# Editing a nanobody against a DUF6455 protein

The target is a DUF6455 domain-containing protein from Rhodobacterales.

Target sequence: MTVNQRFDHHAKLFATMADTLGVDLTEKMQRGEVDSEDLRMMVHKCTGCTNPCDCVGWLADNAEGAQVAPSYCRNGDELLSMKD

Starting nanobody, numbered sequentially along the chain: QVQLQESGGGLVQAGGSLRLSCAASGGTSSISLIGWFRQAPGKEREFVAASESLLGLTYYADSVRGRFTISRDNAKNTVYLEMNSLKPEDTAVYYCAATTNLKARPNDVEGYGFWGQGTQVTVSS

Folding the sequences together gives this model.
């Protein structure tokens, strides 16, 4: 898997995690609360994750939604802070 | 550097459909947002739809939500606007626009630095 393919893979995982936690990234960007630089930084943090296989399984198990992120998610606290 | 070329405009009856295309070239990997604006005679240029490049998020003006769909073909560096249920009020010159500014908002015309020449869409009653 190339660096670009790994980055794209984690972009999809990050987007799915935000969705699962109930974070409306589209709304946040329109309000200017999150920009493209922020999204890229958060995806980059996700590429450093030590539990990507567990993340895939967790997202599948929580497809209906979740109130908390898994403990290993580097973006979990930041995503949950965006929900207000 | 970034160059945008629209196509697909034309004359269509109310209730009809059109698909606009925007071919992007030159430095396209640095585009953060690409989308569509429109301008009717005597009016200001207004936001229609945009696509965000990293996650594929899409944004629509309220006046077109549910009728227009933006999509992207990354292999062709082309963005499409599918326009359905067209109304005479949709008559305008449609511009493809892009930005490399990571701080730009999707619906802010001032954040877009690259513009196509425009394509005329005319919806007759």
């Amino acid at each position: 898997m190339t660096v670009n393919q790994r980055f794209d893979h984690h972009a999809k995982l990050f987007a799915t995690m935000a969705d699962t936690l109930g974070v409306d990234l589209t709304e946040k960007m329109q309000r200017g609360e999150v920009d493209s630089e922020d999204l890229r930084m958060m995806v980059h943090k996700c590429t450093g994750c030590t539990n990507p296989c567990d993340c895939v399984g967790w997202l599948a198990d929580n497809a209906e939604g979740a109130q908390v992120a898994p403990s290993y998610c580097r973006n979990g606290d930041e995503l949950l802070s965006m929900k207000d | 550097q970034v160059q945008l070329q629209e196509s697909g405009g034309g004359l269509v009856q109310a209730g009809g459909s059109l698909r606009l295309s925007c071919a992007a070239s030159g430095g396209t990997s640095s585009i953060s947002l690409i989308g569509w604006f429109r301008q009717a005679p005597g009016k200001e240029r207004e936001f229609v739809a945009a696509s965000e490049s990293l996650l594929g998020l899409t944004y629509y003006a309220d006046s077109v939500r549910g009728r227009f769909t933006i999509s992207r073909d990354n292999a062709k560096n082309t963005v499409y606007l599918e326009m359905n249920s067209l109304k005479p009020e949709d008559t305008a010159v449609y511009y493809c626009a892009a930005t490399t500014n990571l701080k730009a908002r999707p619906n802010d015309v001032e954040g877009y630095g690259f513009w196509g020449q425009g394509t005329q869409v005319t919806v007759s009653s």

Every structure here is a prediction, and every binding outcome is computed from those structures rather than measured.

## S to F at position 32, Y to D at 59, N to S at 107

The binder's S32 (CDR1) and N107 (CDR3) only graze target S36 and Q30, respectively, while its Y59 (CDR2) lies against T26, M29 and Q30. What happens when they become F, D and S?

The variant scores below the starting design, which remains the running best. F32 reaches target S36 and R40, and D59 hydrogen-bonds to Q30 but leaves T26 and M29. S107 has no stable contact, and binder P106 loses Q30. Giving up the ring at 59 is a plausible cost, though the edits cannot be separated.

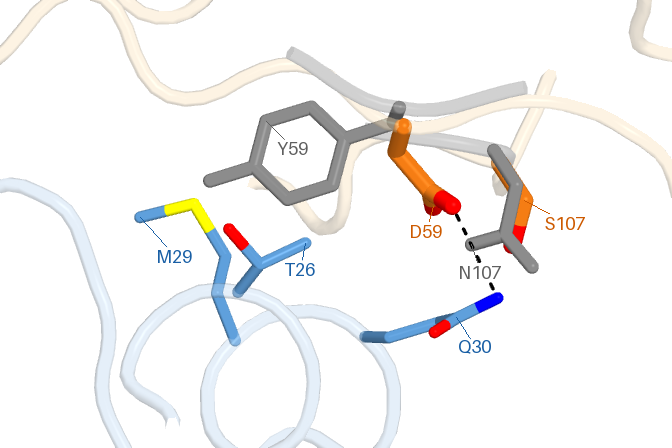
Y to D at 59 and N to S at 107 near target T26, M29 and Q30, with old side chains gray, new ones orange and target residues blue. Throughout, dashed lines are the polar contacts of just the one model drawn; the discussion ignores those that don't recur across predictions.

## R to K at position 105

In CDR3, R105 rests on target G32 and hydrogen-bonds to the backbone of R31. How does lysine compare?

The score is about level, so R105 stays. Lysine keeps the G32 contact without the hydrogen bond, suggesting that this bond contributes little.

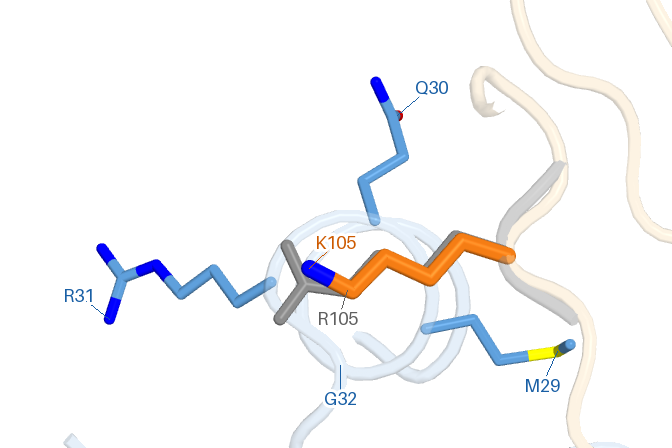
R to K at 105 beside target M29, Q30, R31 and G32.

## L to F at position 102

L102, in CDR3, packs against target S36 and E37, and its backbone hydrogen-bonds to theirs. What does an aromatic ring do here?

The modelled interaction gets weaker, and leucine is kept. F102 makes the same contacts, but binder E52 loses target L39. The bulkier ring may shift how the loops sit, although the contacts show no clear cause.

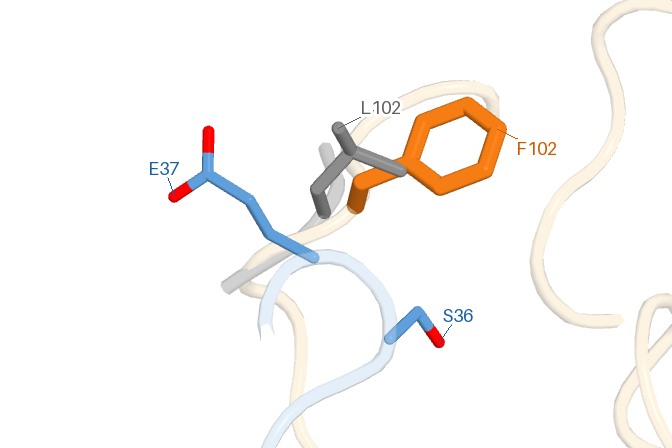
L to F at 102 with target S36 and E37.

## L to I at position 55, L to V at 57, L to G at 102

In CDR2, L55 sits among target A11, F14, A15 and L39, and L57 touches L25. L102 lies on S36 and E37. How do I, V and G fare in their places?

This variant is inferior by the score and is dropped. I55 contacts target L25 and L39 but leaves A11, F14 and A15, while V57 moves to T26 and M29. G102 retains only the backbone bonds. Binder T58 gains a backbone hydrogen bond to target Q30, but E52, Y59 and K103 each give up some packing. Poorer coverage of the nonpolar surface probably contributes.

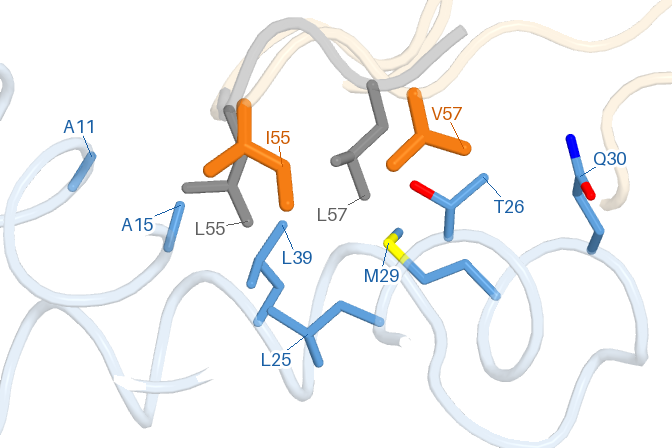
L to I at 55 and L to V at 57 among target A11, A15, L25, T26, M29, Q30 and L39.

## E to M at position 52, R to P at 105, P to L at 106

The binder's E52 (CDR2) contacts target M29 and L39, R105 meets R31 and G32, and P106 (CDR3) lies on M29 and Q30. What follows from M, P and L at these positions?

The variant scores below the running best and is set aside. M52 adds target S36, L106 keeps proline's partners, and binder L33 picks up M29. However, P105 has no lasting contact, and binder K103 loses its salt bridge to target D35. Moving the proline may reshape CDR3 at a cost the added packing cannot cover.

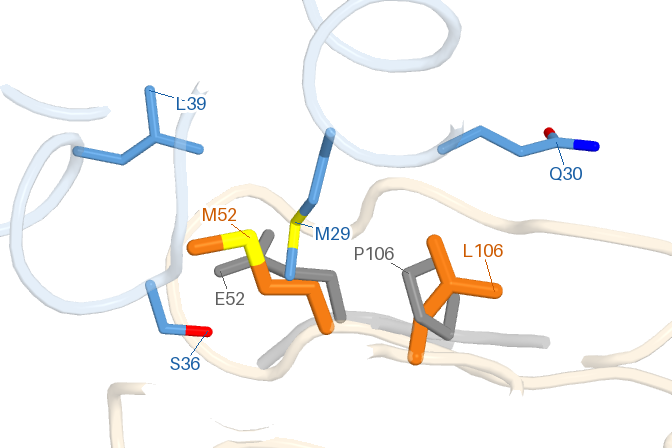
E to M at 52 and P to L at 106 near target M29, Q30, S36 and L39.

## L to F at position 54

L54, in CDR2, packs against target F7, L39, R40 and V43. What difference does phenylalanine make?

Hardly any by the score, and the edit is not adopted. The ring keeps F7 and R40 and exchanges L39 and V43 for S36, apparently an even trade.

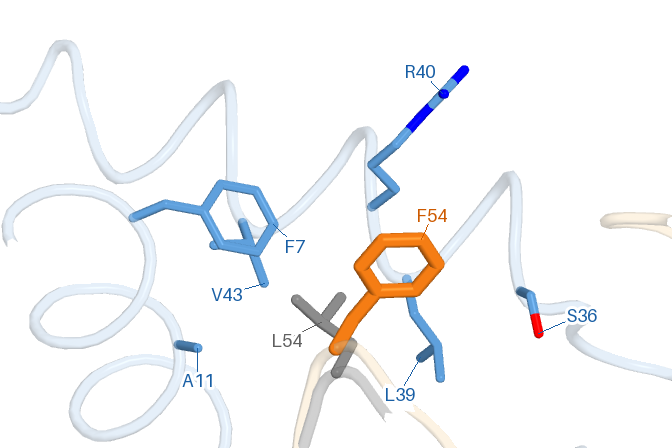
L to F at 54 among target F7, A11, S36, L39, R40 and V43.

## S to Y at position 32, L to F at 55, P to Y at 106

Binder S32 brushes target S36, L55 nestles against A11, F14, A15 and L39, and P106 covers M29 and Q30. What if all three become aromatic?

The variant scores far below the running best and is discarded. The prediction cannot place it reliably on the target, so there are no new contacts to read. Crowding is conceivable, but no single ring can be blamed.

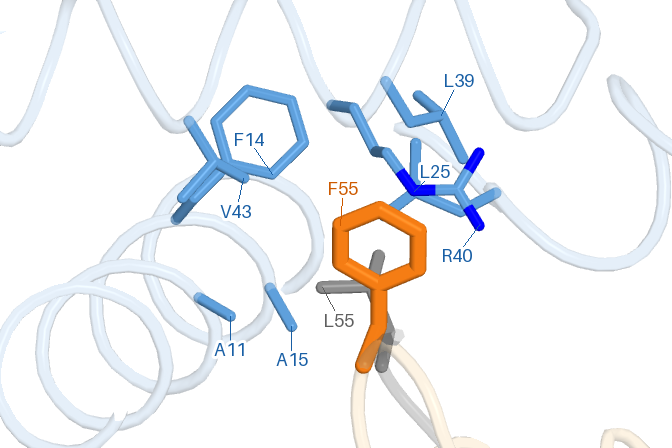
L to F at 55 with target A11, F14, A15, L25, L39, R40 and V43.

## N to L at position 107

The binder's N107 just brushes target Q30. How does a nonpolar side chain of similar size perform?

The modelled interaction gets stronger, and this variant becomes the running best. L107 packs on Q30, while binder P106 lets go of it. Glutamine has a nonpolar stem beneath its amide, which probably offers leucine a surface to rest on.

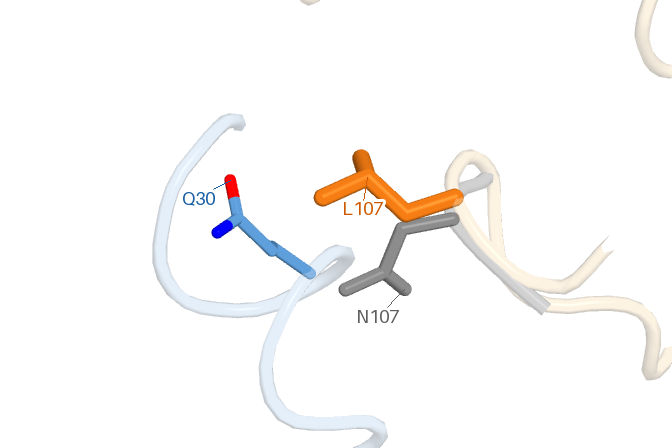
N to L at 107 beside target Q30.

## R to S at position 105, P to Q at 106, L to Q at 107

These CDR3 neighbours now lie on target G32, M29 and Q30, respectively. What happens with small or medium-sized polar residues at all three?

The result is inferior by the score, so the edits are dropped. S105 makes no stable contact, Q106 moves from target M29 to Q30, and Q107 only skims Q30. Binder K103 also stops packing on target D35. Together, the edits seem to loosen this stretch of the loop.

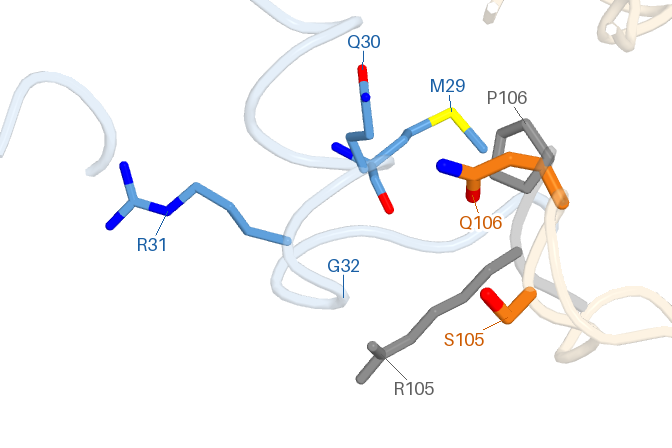
P to Q at 106 and R to S at 105 near target M29, Q30, R31 and G32.

## E to D at position 52, L to M at 54, L to F at 57

Within CDR2, E52 touches target M29 and L39, L54 touches F7, L39, R40 and V43, and L57 touches L25. How do D, M and F compare?

The modelled interaction weakens, leaving the running best unchanged. The shorter D52 no longer holds any target contact, and M54 loses V43. F57 adds target A15 just as binder L55 loses it. The short reach of aspartate or competition between the ring and L55 could be responsible.

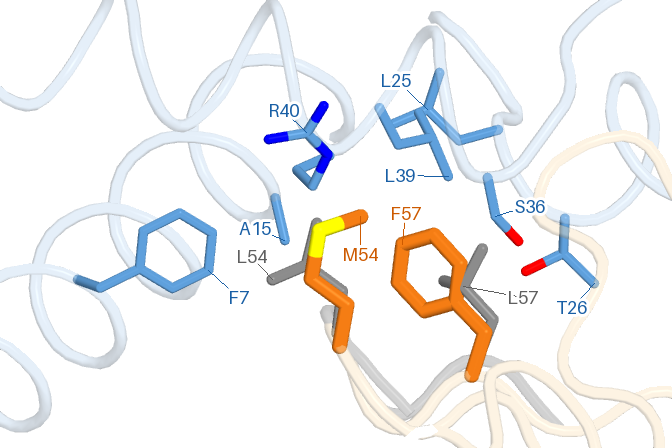
L to M at 54 and L to F at 57 among target F7, A15, L25, T26, S36, L39 and R40.

## S to T at position 32, L to I at 33, L to I at 54

In CDR1, S32 grazes target S36 and R40, and L33 rests on M29. L54 contacts F7, L39, R40 and V43. What comes of side chains that branch next to the backbone?

The variant scores above the running best, and all three edits carry forward. T32 packs on target S36, I33 keeps M29, and I54 keeps its partners except V43. Binder E52 loses L39, and L102 loses its backbone bond to E37. The contacts do not explain the gain, though such branching may steady the loops.

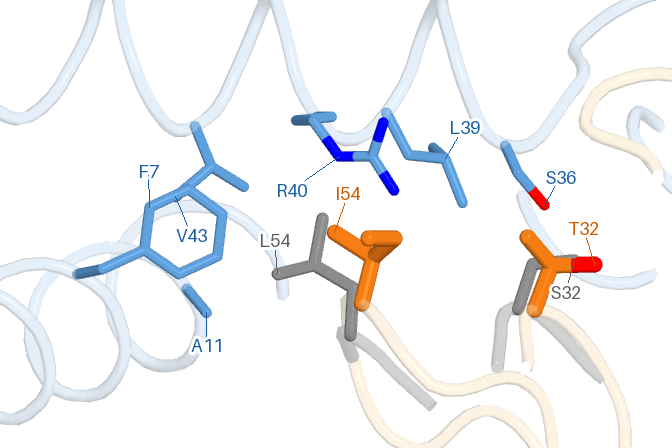
L to I at 54 and S to T at 32 near target F7, A11, S36, L39, R40 and V43.

## P to Y at position 106

The binder's P106 sits on target M29. What does tyrosine do there by itself?

It proves inferior by the score, and proline stays. Y106 lies on target Q30 instead of M29. Binder L102 regains its backbone bond to E37, K103 packs on E37, and R105 hydrogen-bonds to the Q30 backbone. Meanwhile T32, R105 and L107 lose their packing on S36, G32 and Q30. Such wide rearrangement suggests that proline helps set the shape of CDR3.

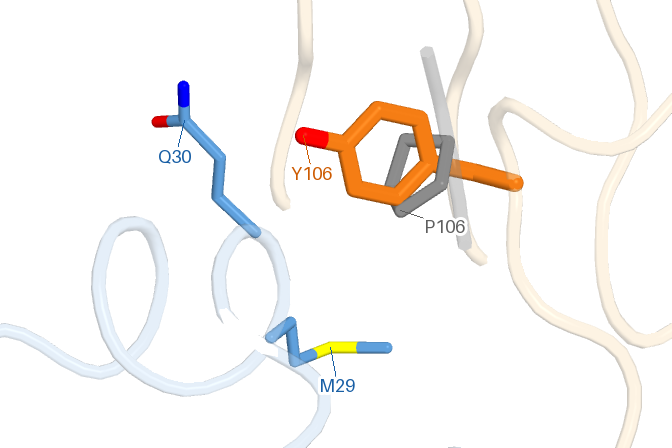
P to Y at 106 beside target M29 and Q30.

## T to V at position 32

Binder T32 packs on target S36. What happens when a methyl replaces its hydroxyl?

The score is essentially unchanged, and threonine is retained. V32 makes the same contact, so the shape they share seems to matter more than the hydroxyl.

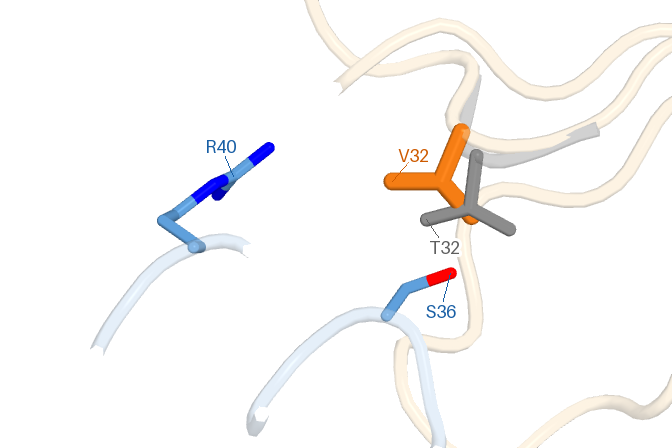
T to V at 32 with target S36 and R40.

## Y to F at position 59

The binder's Y59 now covers target T26 and M29. How does the ring fare without its hydroxyl?

This variant is superior by the score and takes over as the running best. F59 packs on T26, M29 and Q30, and binder L102 recovers its backbone bond to target E37. The hydroxyl had no evident hydrogen-bond partner on the target, so removing it may let the ring settle more closely.

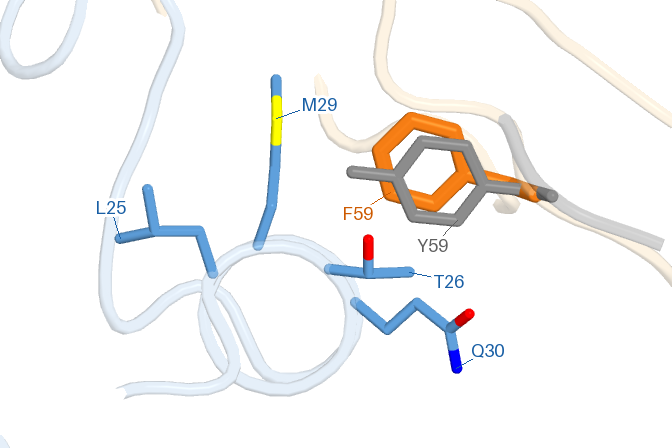
Y to F at 59 among target L25, T26, M29 and Q30.

## L to K at position 55

Binder L55 lies against target A11, F14, A15 and L39. What is the effect of lysine there?

The modelled interaction gets far weaker, and leucine stays. No dependable binding arrangement emerges. All of leucine's partners are nonpolar, so lysine would probably have to bury its charge with nothing to balance it.

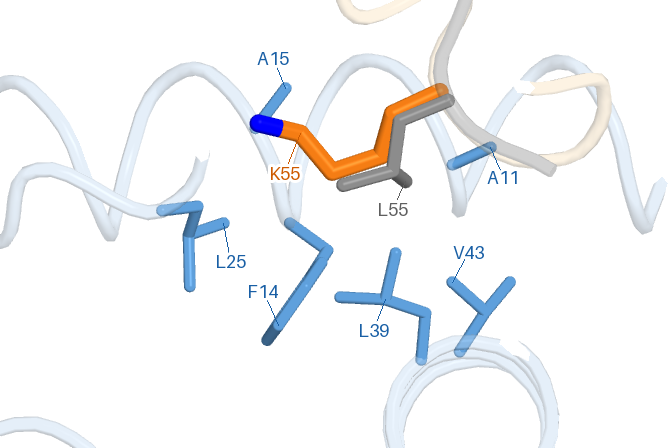
L to K at 55 with target A11, F14, A15, L25, L39 and V43.

## L to P at position 107

The binder's L107 rests on target Q30. How does proline compare?

The two score about the same, so L107 remains. Proline also packs on Q30, suggesting that the site favors a nonpolar surface without demanding one exact shape.

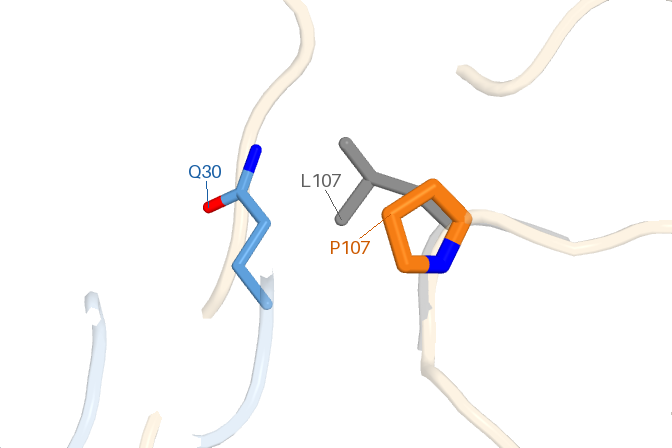
L to P at 107 beside target Q30.

## I to L at position 54

Binder I54 contacts target F7, L39 and R40. What happens when the original leucine returns?

The variant scores below the running best, and isoleucine is kept. Leucine regains target V43, and binder K103 adds packing on E37, so the contacts do not account for the drop. This lone edit does show that isoleucine is favored here, perhaps for its shape, and probably contributed to the earlier three-edit gain.

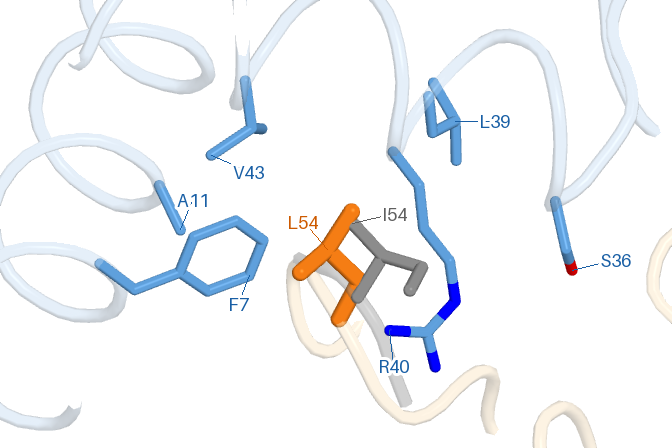
I to L at 54 among target F7, A11, S36, L39, R40 and V43.

## R to Q at position 105

The binder's R105 lies on target G32. What does losing its charge do?

The score barely moves, and arginine stays. Q105 only skims target M29, G32, V34 and D35. Binder K103 gains packing on E37, while L107 loses Q30. Positive charge at 105 appears dispensable.

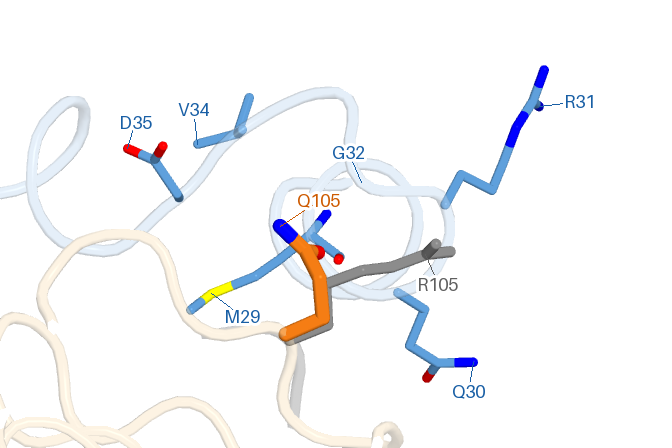
R to Q at 105 near target M29, Q30, R31, G32, V34 and D35.

## L to F at position 102, K to Y at 103, R to S at 105

Binder L102 packs on target S36, E37 and R40, with backbone bonds to S36 and E37. K103 packs on D35 and forms salt bridges with D35 and E37, and R105 touches G32. How do F, Y and S fare together?

The variant is far inferior by the score and is rejected. Its position on the target cannot be predicted with confidence. F102 was already unfavorable alone, and tyrosine cannot form lysine's salt bridges, but each edit's share is unknown.

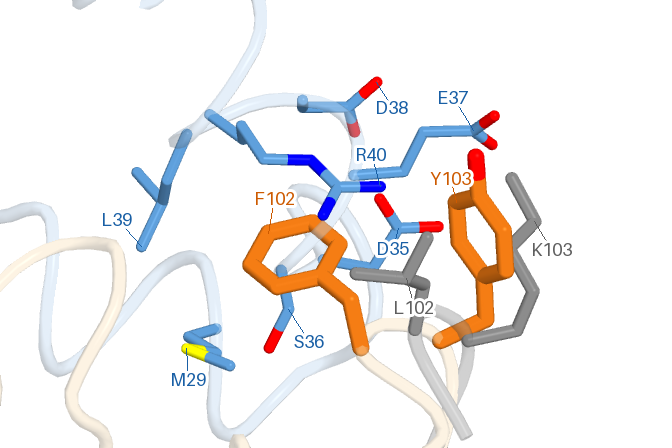
L to F at 102 and K to Y at 103, laid onto the earlier design's pose, with target M29, D35, S36, E37, D38, L39 and R40.

## The overall best design

The best design carries S to T at position 32, L to I at 33, L to I at 54, Y to F at 59 and N to L at 107. It scores far above the start, and its interface is predicted with confidence.

Final sequence: QVQLQESGGGLVQAGGSLRLSCAASGGTSSITIIGWFRQAPGKEREFVAASESILGLTFYADSVRGRFTISRDNAKNTVYLEMNSLKPEDTAVYYCAATTNLKARPLDVEGYGFWGQGTQVTVSS

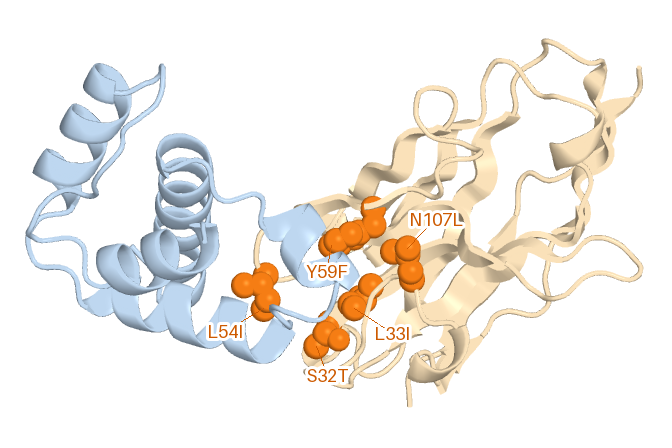
The whole final complex, with the target pale blue, the binder pale orange and side chains that differ from the start as orange spheres.

## What this target wants from a binder

The predictions favor nonpolar CDR2 side chains on the target's helices. Binder L55 covers target A11, F14, A15 and L39, with L57 beside it on L25. Isoleucine is preferred to leucine at 54, against F7, L39 and R40, and phenylalanine to tyrosine at 59, against T26, M29 and Q30. E52 also touches M29 but was never changed alone.

In CDR3, the favored arrangement has L102 backbone-bonded to target S36 and E37, K103 paired with the acidic D35 and E37, and P106 on M29. Leucine or proline suits 107, against Q30. Position 105 accepts arginine, lysine or glutamine, and in CDR1, position 32 accepts threonine or valine.

The predictions argue most strongly against lysine at 55, and also against phenylalanine at 102 and tyrosine at 106. Replacing K103 or putting aspartate at 52 or 59 looks risky, though these were tried only alongside other edits. Extra contacts did not reliably improve the score, and the favored changes were modest adjustments of shape and polarity.